# Mutating a minibinder against a MaoC-like domain

The target is a MaoC-like domain-containing protein from a Gammaproteobacteria bacterium.

Target sequence: METKVKSIEDVVFGEELPVYLPDTSLKKSAEFASLVGWEGARFSNHEKAKEEGLAGAMMPGILNQAYFSAMIHRWAPNSTLLSIDTIFRAPVIADQEYSMQATVTDIDEDQRIIEIDLIMSNQKKETRVLGTARIGL

Starting minibinder: MLEIRYREILDVPIELEEAEENLRAYVELAEDALTNDPHVESFEIKSKVRKDKDYVRVDIDITIKYSDSKPDGDKHELYRARKFVIE

All structures and binding outcomes here are computed predictions, not measurements.

## 1. R5H

The starting design serves as the first reference. Its R5, in the first strand, makes backbone hydrogen bonds to target Q65, I84 and T86 and packs against target D85.

The predicted binding call for R5H is a loss. Histidine keeps those contacts and hydrogen-bonds to target D85, but binder R7 loses its salt bridge to that aspartate. A short, mostly neutral side chain may suit this acidic spot less well than arginine.

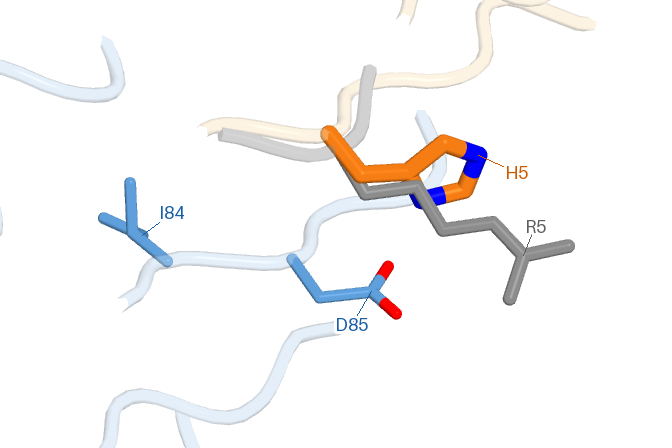
R5H with target I84 and D85, the old side chain in gray, the new one in orange and target residues in blue. The close-ups each come from a single predicted structure, whose polar contacts are dashed; the description keeps to bonds found in a majority of the models.

## 2. L78F

Binder L78, in the second helix, rests on target I62, Q65 and A66.

Owing to L78F, the modelled complex strengthens. Phenylalanine retains these partners and also reaches target L81, so the larger ring probably fills the space between target helix and strand more completely. This design becomes the reference.

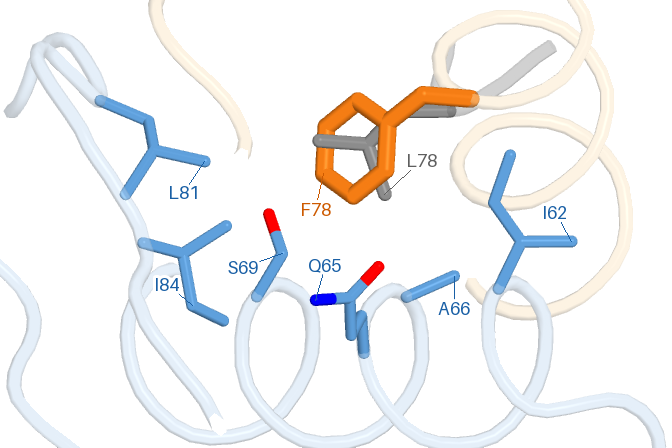
L78F with target I62, Q65, A66, S69, L81 and I84.

## 3. F84M

Farther along that helix, binder F84 lies against target K28, E31, F32, L35 and L63.

Given F84M, the model expects essentially unaltered binding. Methionine gives up target L35 and L63, but binder R80 and A81 pick them up, which may compensate. The reference keeps F84.

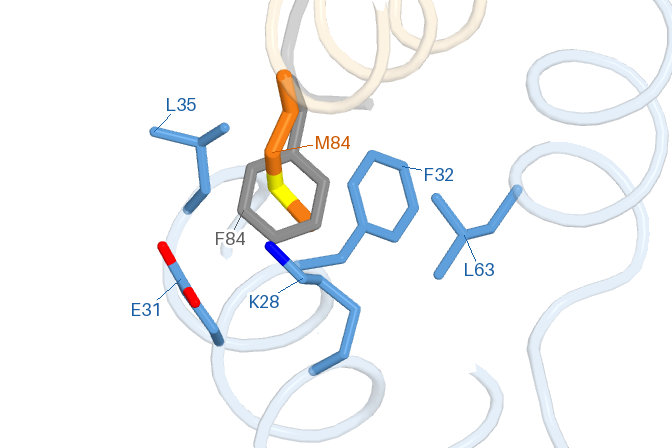
F84M with target K28, E31, F32, L35 and L63.

## 4. R5H+R7H

In the current reference, binder R5 and R7 both form salt bridges with target D85, and R7 also packs on target I87.

With R5H+R7H, the binder's predicted hold loosens. Backbone pairing survives and H5 hydrogen-bonds to the aspartate, but the salt bridges disappear. Lost charge complementarity is a plausible cause, and the pair is dropped.

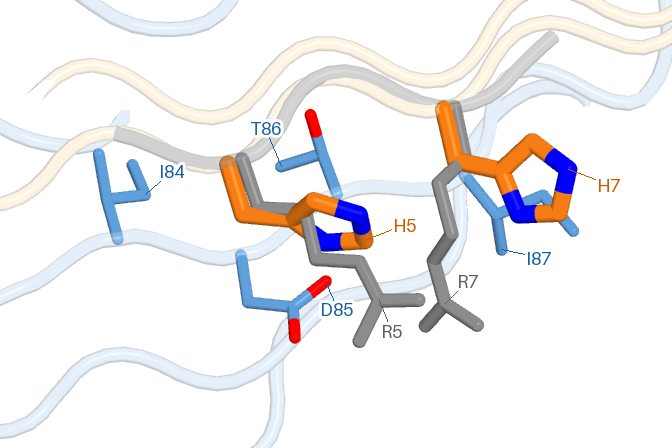
R5H+R7H with target I84, D85, T86 and I87.

## 5. F78Y+I86L

Binder F78 contacts target I62, Q65, A66 and L81, while binder I86, at the helix end, touches target H73.

F78Y+I86L appears inconsequential for predicted binding. Tyrosine trades packing on target Q65 and A66 for a hydrogen bond to target S69, and leucine settles on target A70. Gains and losses may cancel; neither mutation is kept.

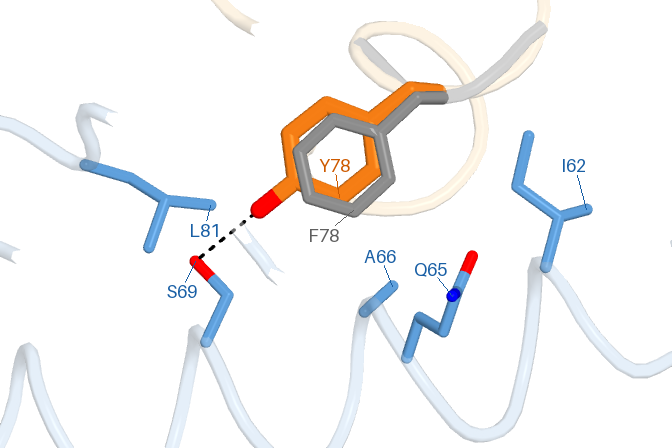
F78Y with target I62, Q65, A66, S69 and L81.

## 6. E3Q

Binder E3 pairs with target L82 and I84 through backbone hydrogen bonds.

The computed call for E3Q is no appreciable change, and the reference stands. Glutamine preserves the pairing, which needs no particular side chain. Binder R7 loses its salt bridge here too, so that loss alone may not explain the result in design 1.

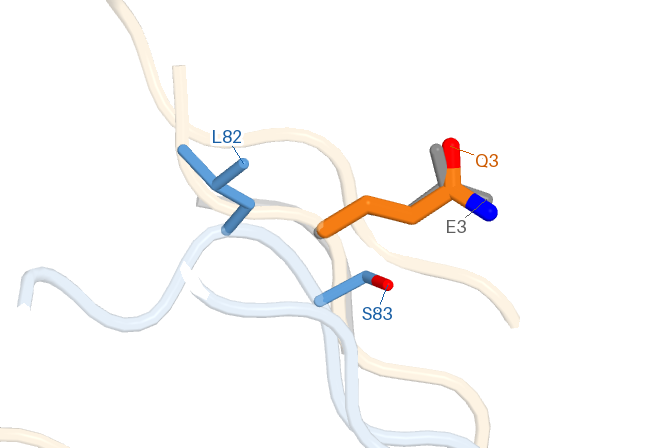
E3Q with target L82 and S83.

## 7. E3T+E77G

Binder E3 engages the target through its backbone, and binder E77, in the loop before the second helix, only grazes target W38 and I62.

Owing to E3T+E77G, the complex is predicted to strengthen. T3 keeps the pairing, G77 brushes target I62, and binder L2 and E8 gain contacts with target L82 and F88, respectively. Threonine favors strands and glycine allows tight turns, so either could help. Both enter the reference.

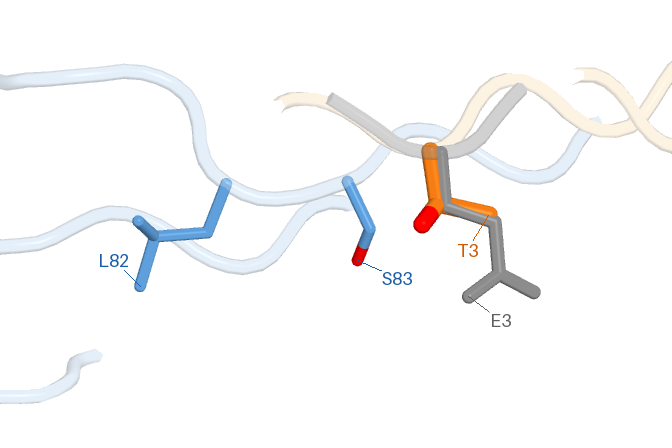
E3T with target L82 and S83.

## 8. T3Y+Y6H

Binder T3 pairs with the target strand, and binder Y6 sits against target G61 and F88.

Given T3Y+Y6H, the model expects much the same binding. Both replacements keep their predecessors' contacts, suggesting that position 3 is permissive and that a smaller ring can serve at position 6. The reference is unchanged.

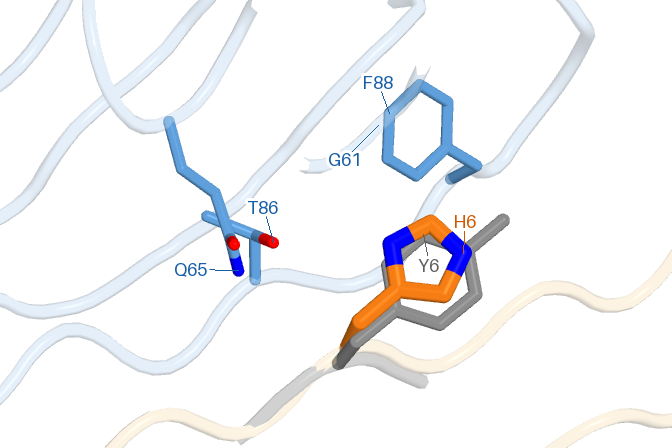
Y6H with target G61, Q65, T86 and F88.

## 9. H76F+R80P

Binder H76, in the loop, has no lasting target contact; binder R80, in the second helix, leans on target L35.

With H76F+R80P, the modelled hold loosens. F76 reaches target S69 and L81, but P80 makes no consistent contact. Proline lacks the amide hydrogen used in helical bonding and may distort the helix, though its effect is not isolated. Both mutations are discarded.

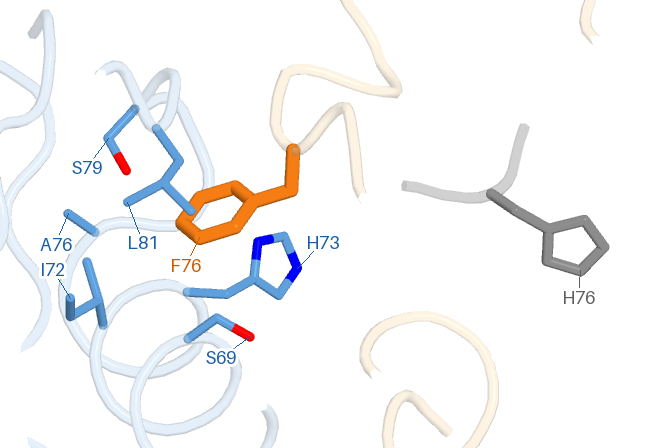
H76F with target S69, I72, H73, A76, S79 and L81, the old binder laid onto the new pose.

## 10. L10A+R82P

Binder L10 covers the target loop at R89, A90 and P91, and binder R82 hydrogen-bonds to target S69.

L10A+R82P appears severely detrimental to predicted binding and is not retained. The model cannot place the binder reliably, so new contacts cannot be assigned. Trimming the leucine and putting proline in the helix could undermine both binding elements at once.

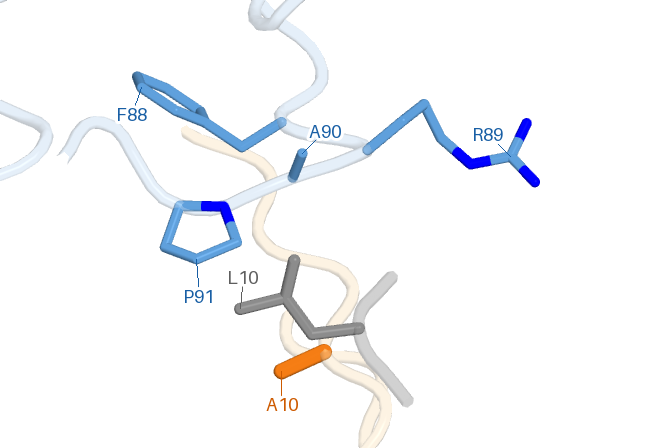
L10A with target F88, R89, A90 and P91, the variant laid onto the earlier design's pose.

## 11. R5H+E8W

Binder R5 forms a salt bridge with target D85, while binder E8 touches target F88.

The predicted call for R5H+E8W is a loss, leaving the reference in place. Tryptophan adds contact with target M58, but H5 offers a hydrogen bond instead of the salt bridge, and binder Y6 leaves target G61. The result fits the earlier preference for arginine, while tryptophan's own effect remains unclear.

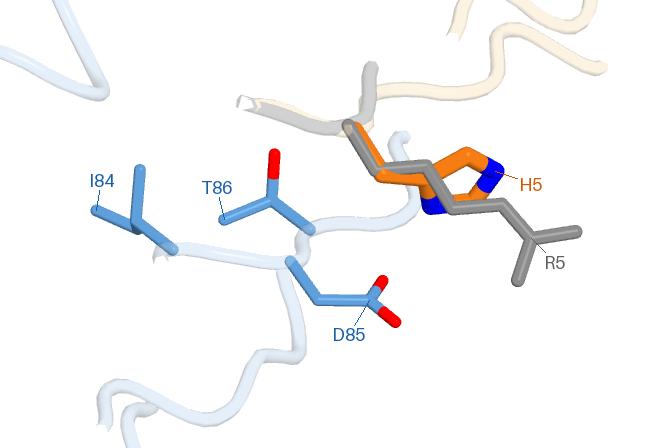
R5H with target I84, D85 and T86.

## 12. R5W+A81F

Binder R5 lies across target D85, and binder A81 nestles against target F32 and I62.

Owing to R5W+A81F, the modelled complex weakens sharply, and no trustworthy binding arrangement emerges. Tryptophan removes the positive charge, and phenylalanine may crowd a space suited to alanine. Their shares cannot be separated, and neither is adopted.

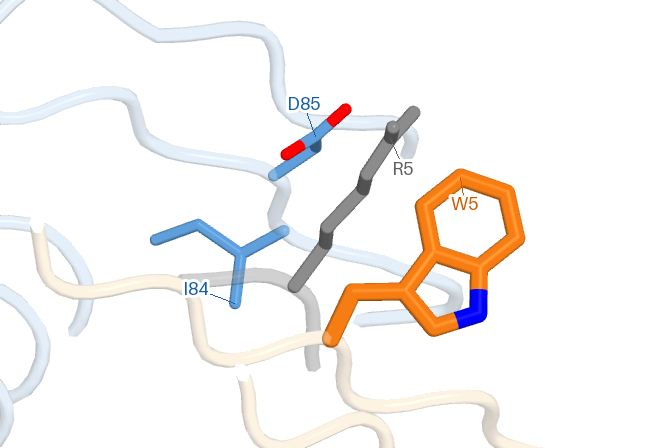
R5W with target I84 and D85.

## 13. F84V+V85L

Binder F84 packs against target K28, E31, F32 and L63, and binder V85 against target A66 and Y67.

Given F84V+V85L, the model expects diminished binding. The binder shifts: V84 has no stable partner, L85 merely skims target F32, and binder F78 loses target Q65, A66 and S69. Reshaping these neighbors probably unseats the helix. The reference stays.

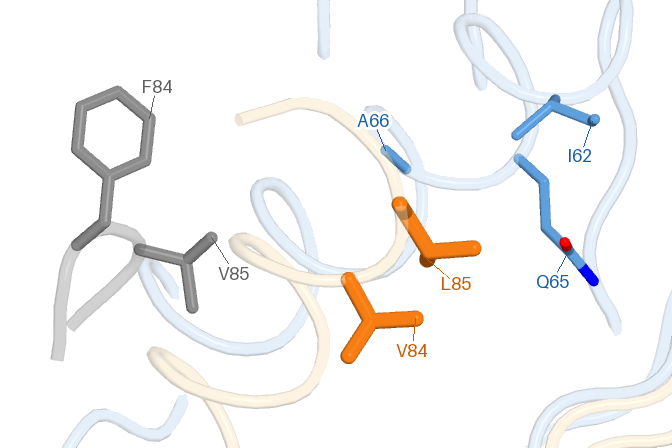
F84V+V85L with target I62, Q65 and A66, the old binder laid onto the new pose.

## 14. R5A+F84I

Binder R5 pairs its charge with target D85, and binder F84 spans the target patch around F32.

With R5A+F84I, the predicted hold loosens. Alanine keeps the backbone bonds but not the salt bridge, and isoleucine touches only target F32. Either may contribute; methionine's earlier tolerance suggests that position 84 needs reach more than a ring. The pair is set aside.

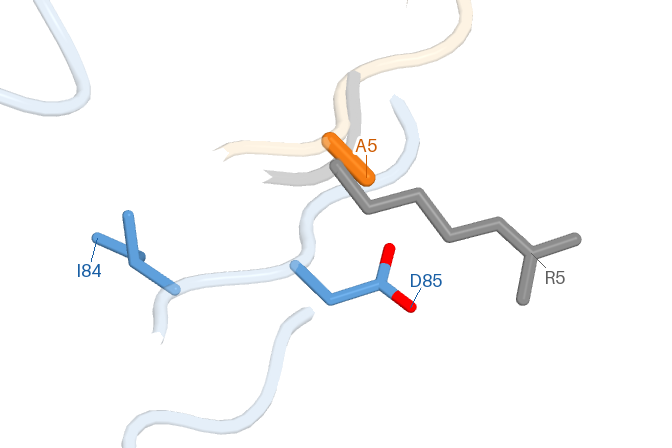
R5A with target I84 and D85.

## 15. H76F+G77A

In the binder loop, H76 makes no steady contact and G77 lightly touches target I62.

H76F+G77A appears detrimental to computed binding and is not carried forward. Direct contacts hardly change, but binder F78 loses target S69 and binder A81 loses target I62. An altered loop may seat the helix less well, although the cause is uncertain.

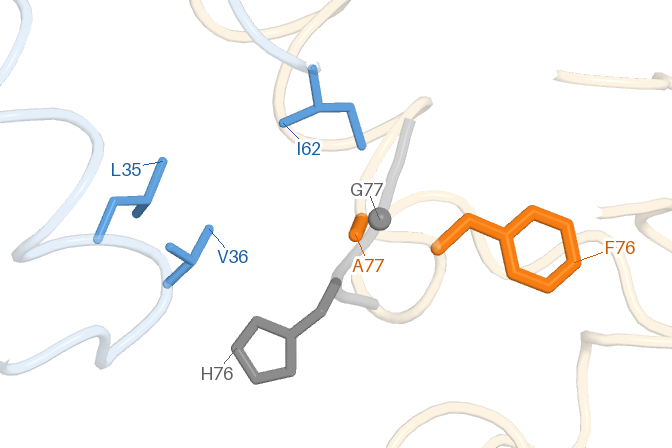
H76F+G77A with target L35, V36 and I62.

## 16. A33E+I86E

Binder A33, in the first helix, has no persistent partner, and binder I86 just grazes target A70.

The predicted binding call for A33E+I86E is a gain. E33 hydrogen-bonds to target W38, whose indole NH suits a carboxylate, while E86 remains peripheral. Binder R82 also gains packing on target A66 and A70. These contacts may explain the gain, but neither mutation is tested alone. Together they join the reference.

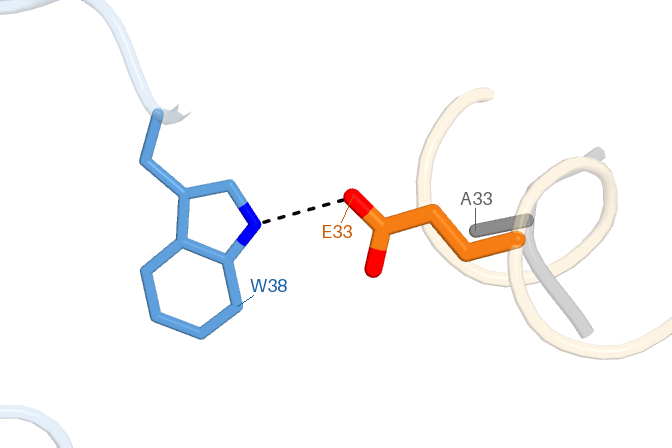
A33E with target W38.

## 17. E20K+V85A

Binder E20, in the first helix, has no regular target contact, whereas binder V85 rests on target A66 and Y67.

Owing to E20K+V85A, the complex is expected to weaken. K20 finds no partner, and A85 keeps valine's, but binder R82 loses its packing on target A66 and A70. Alanine may fill the site less well, though the charge reversal could also matter. The reference is retained.

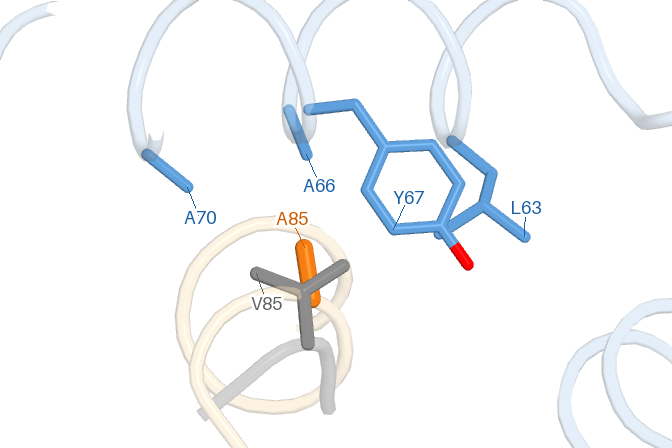
V85A with target L63, A66, Y67 and A70.

## 18. I4V+R82F

Binder I4 packs on target I84. Binder R82 lies along target A66, S69 and A70 and hydrogen-bonds to the serine.

Given I4V+R82F, the model expects greatly diminished binding. V4 loses target I84, and F82 touches target A66, S69 and L81 without the hydrogen bond. Binder Y6 and R7 also lose side-chain contacts, suggesting a disturbance along the strand. Neither mutation is kept.

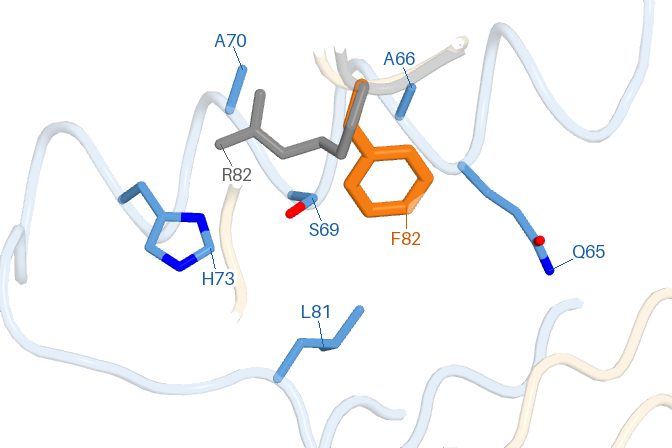
R82F with target Q65, A66, S69, A70, H73 and L81.

## 19. R82F

This mutation changes only binder R82, the hydrogen-bonding partner of target S69.

With R82F, the modelled hold loosens, and the reference stands. Phenylalanine contacts only target A66, so arginine's flexible chain and polar tip probably fit better. The milder loss than in design 18 implies that I4V adds to the damage there.

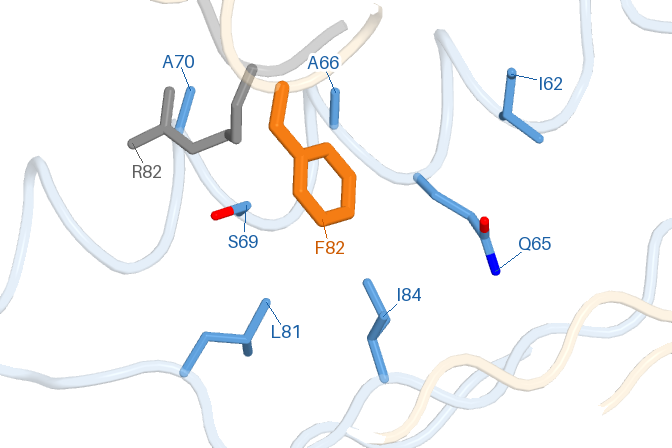
R82F with target I62, Q65, A66, S69, A70, L81 and I84.

## What the predictions favor

The best overall is design 16, carrying E3T+A33E+E77G+L78F+I86E. Its interface is modelled with confidence, and its predicted binding is far better than that of the starting design.

Final sequence: MLTIRYREILDVPIELEEAEENLRAYVELAEDELTNDPHVESFEIKSKVRKDKDYVRVDIDITIKYSDSKPDGDKHGFYRARKFVEE

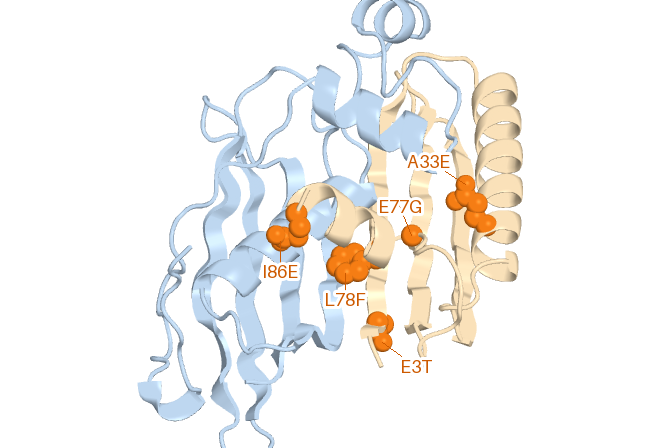
The final complex, with the target pale blue, the binder pale orange and side chains that differ from the start as orange spheres.

The predictions favor a binder strand whose backbone pairs with target L82 through F88. On the binder, position 3 is permissive, while position 4 prefers isoleucine against target I84. Arginine at position 5 complements target D85, with support from binder R7. A ring at position 6 covers target F88, and binder L10 meets the adjoining loop.

The binder's second helix supplies complementary packing. The models favor an aromatic residue at 78 near target A66 and L81, arginine at 82 beside target S69, and phenylalanine or methionine at 84 against target F32. Evidence from paired mutations also supports glycine at 77, alanine at 81, valine at 85 and glutamate at 33 facing target W38.

The predictions argue against replacing binder R5 or R82. Less directly, they disfavor proline in the second helix, phenylalanine at 76 or 81, and short, branched side chains at 84.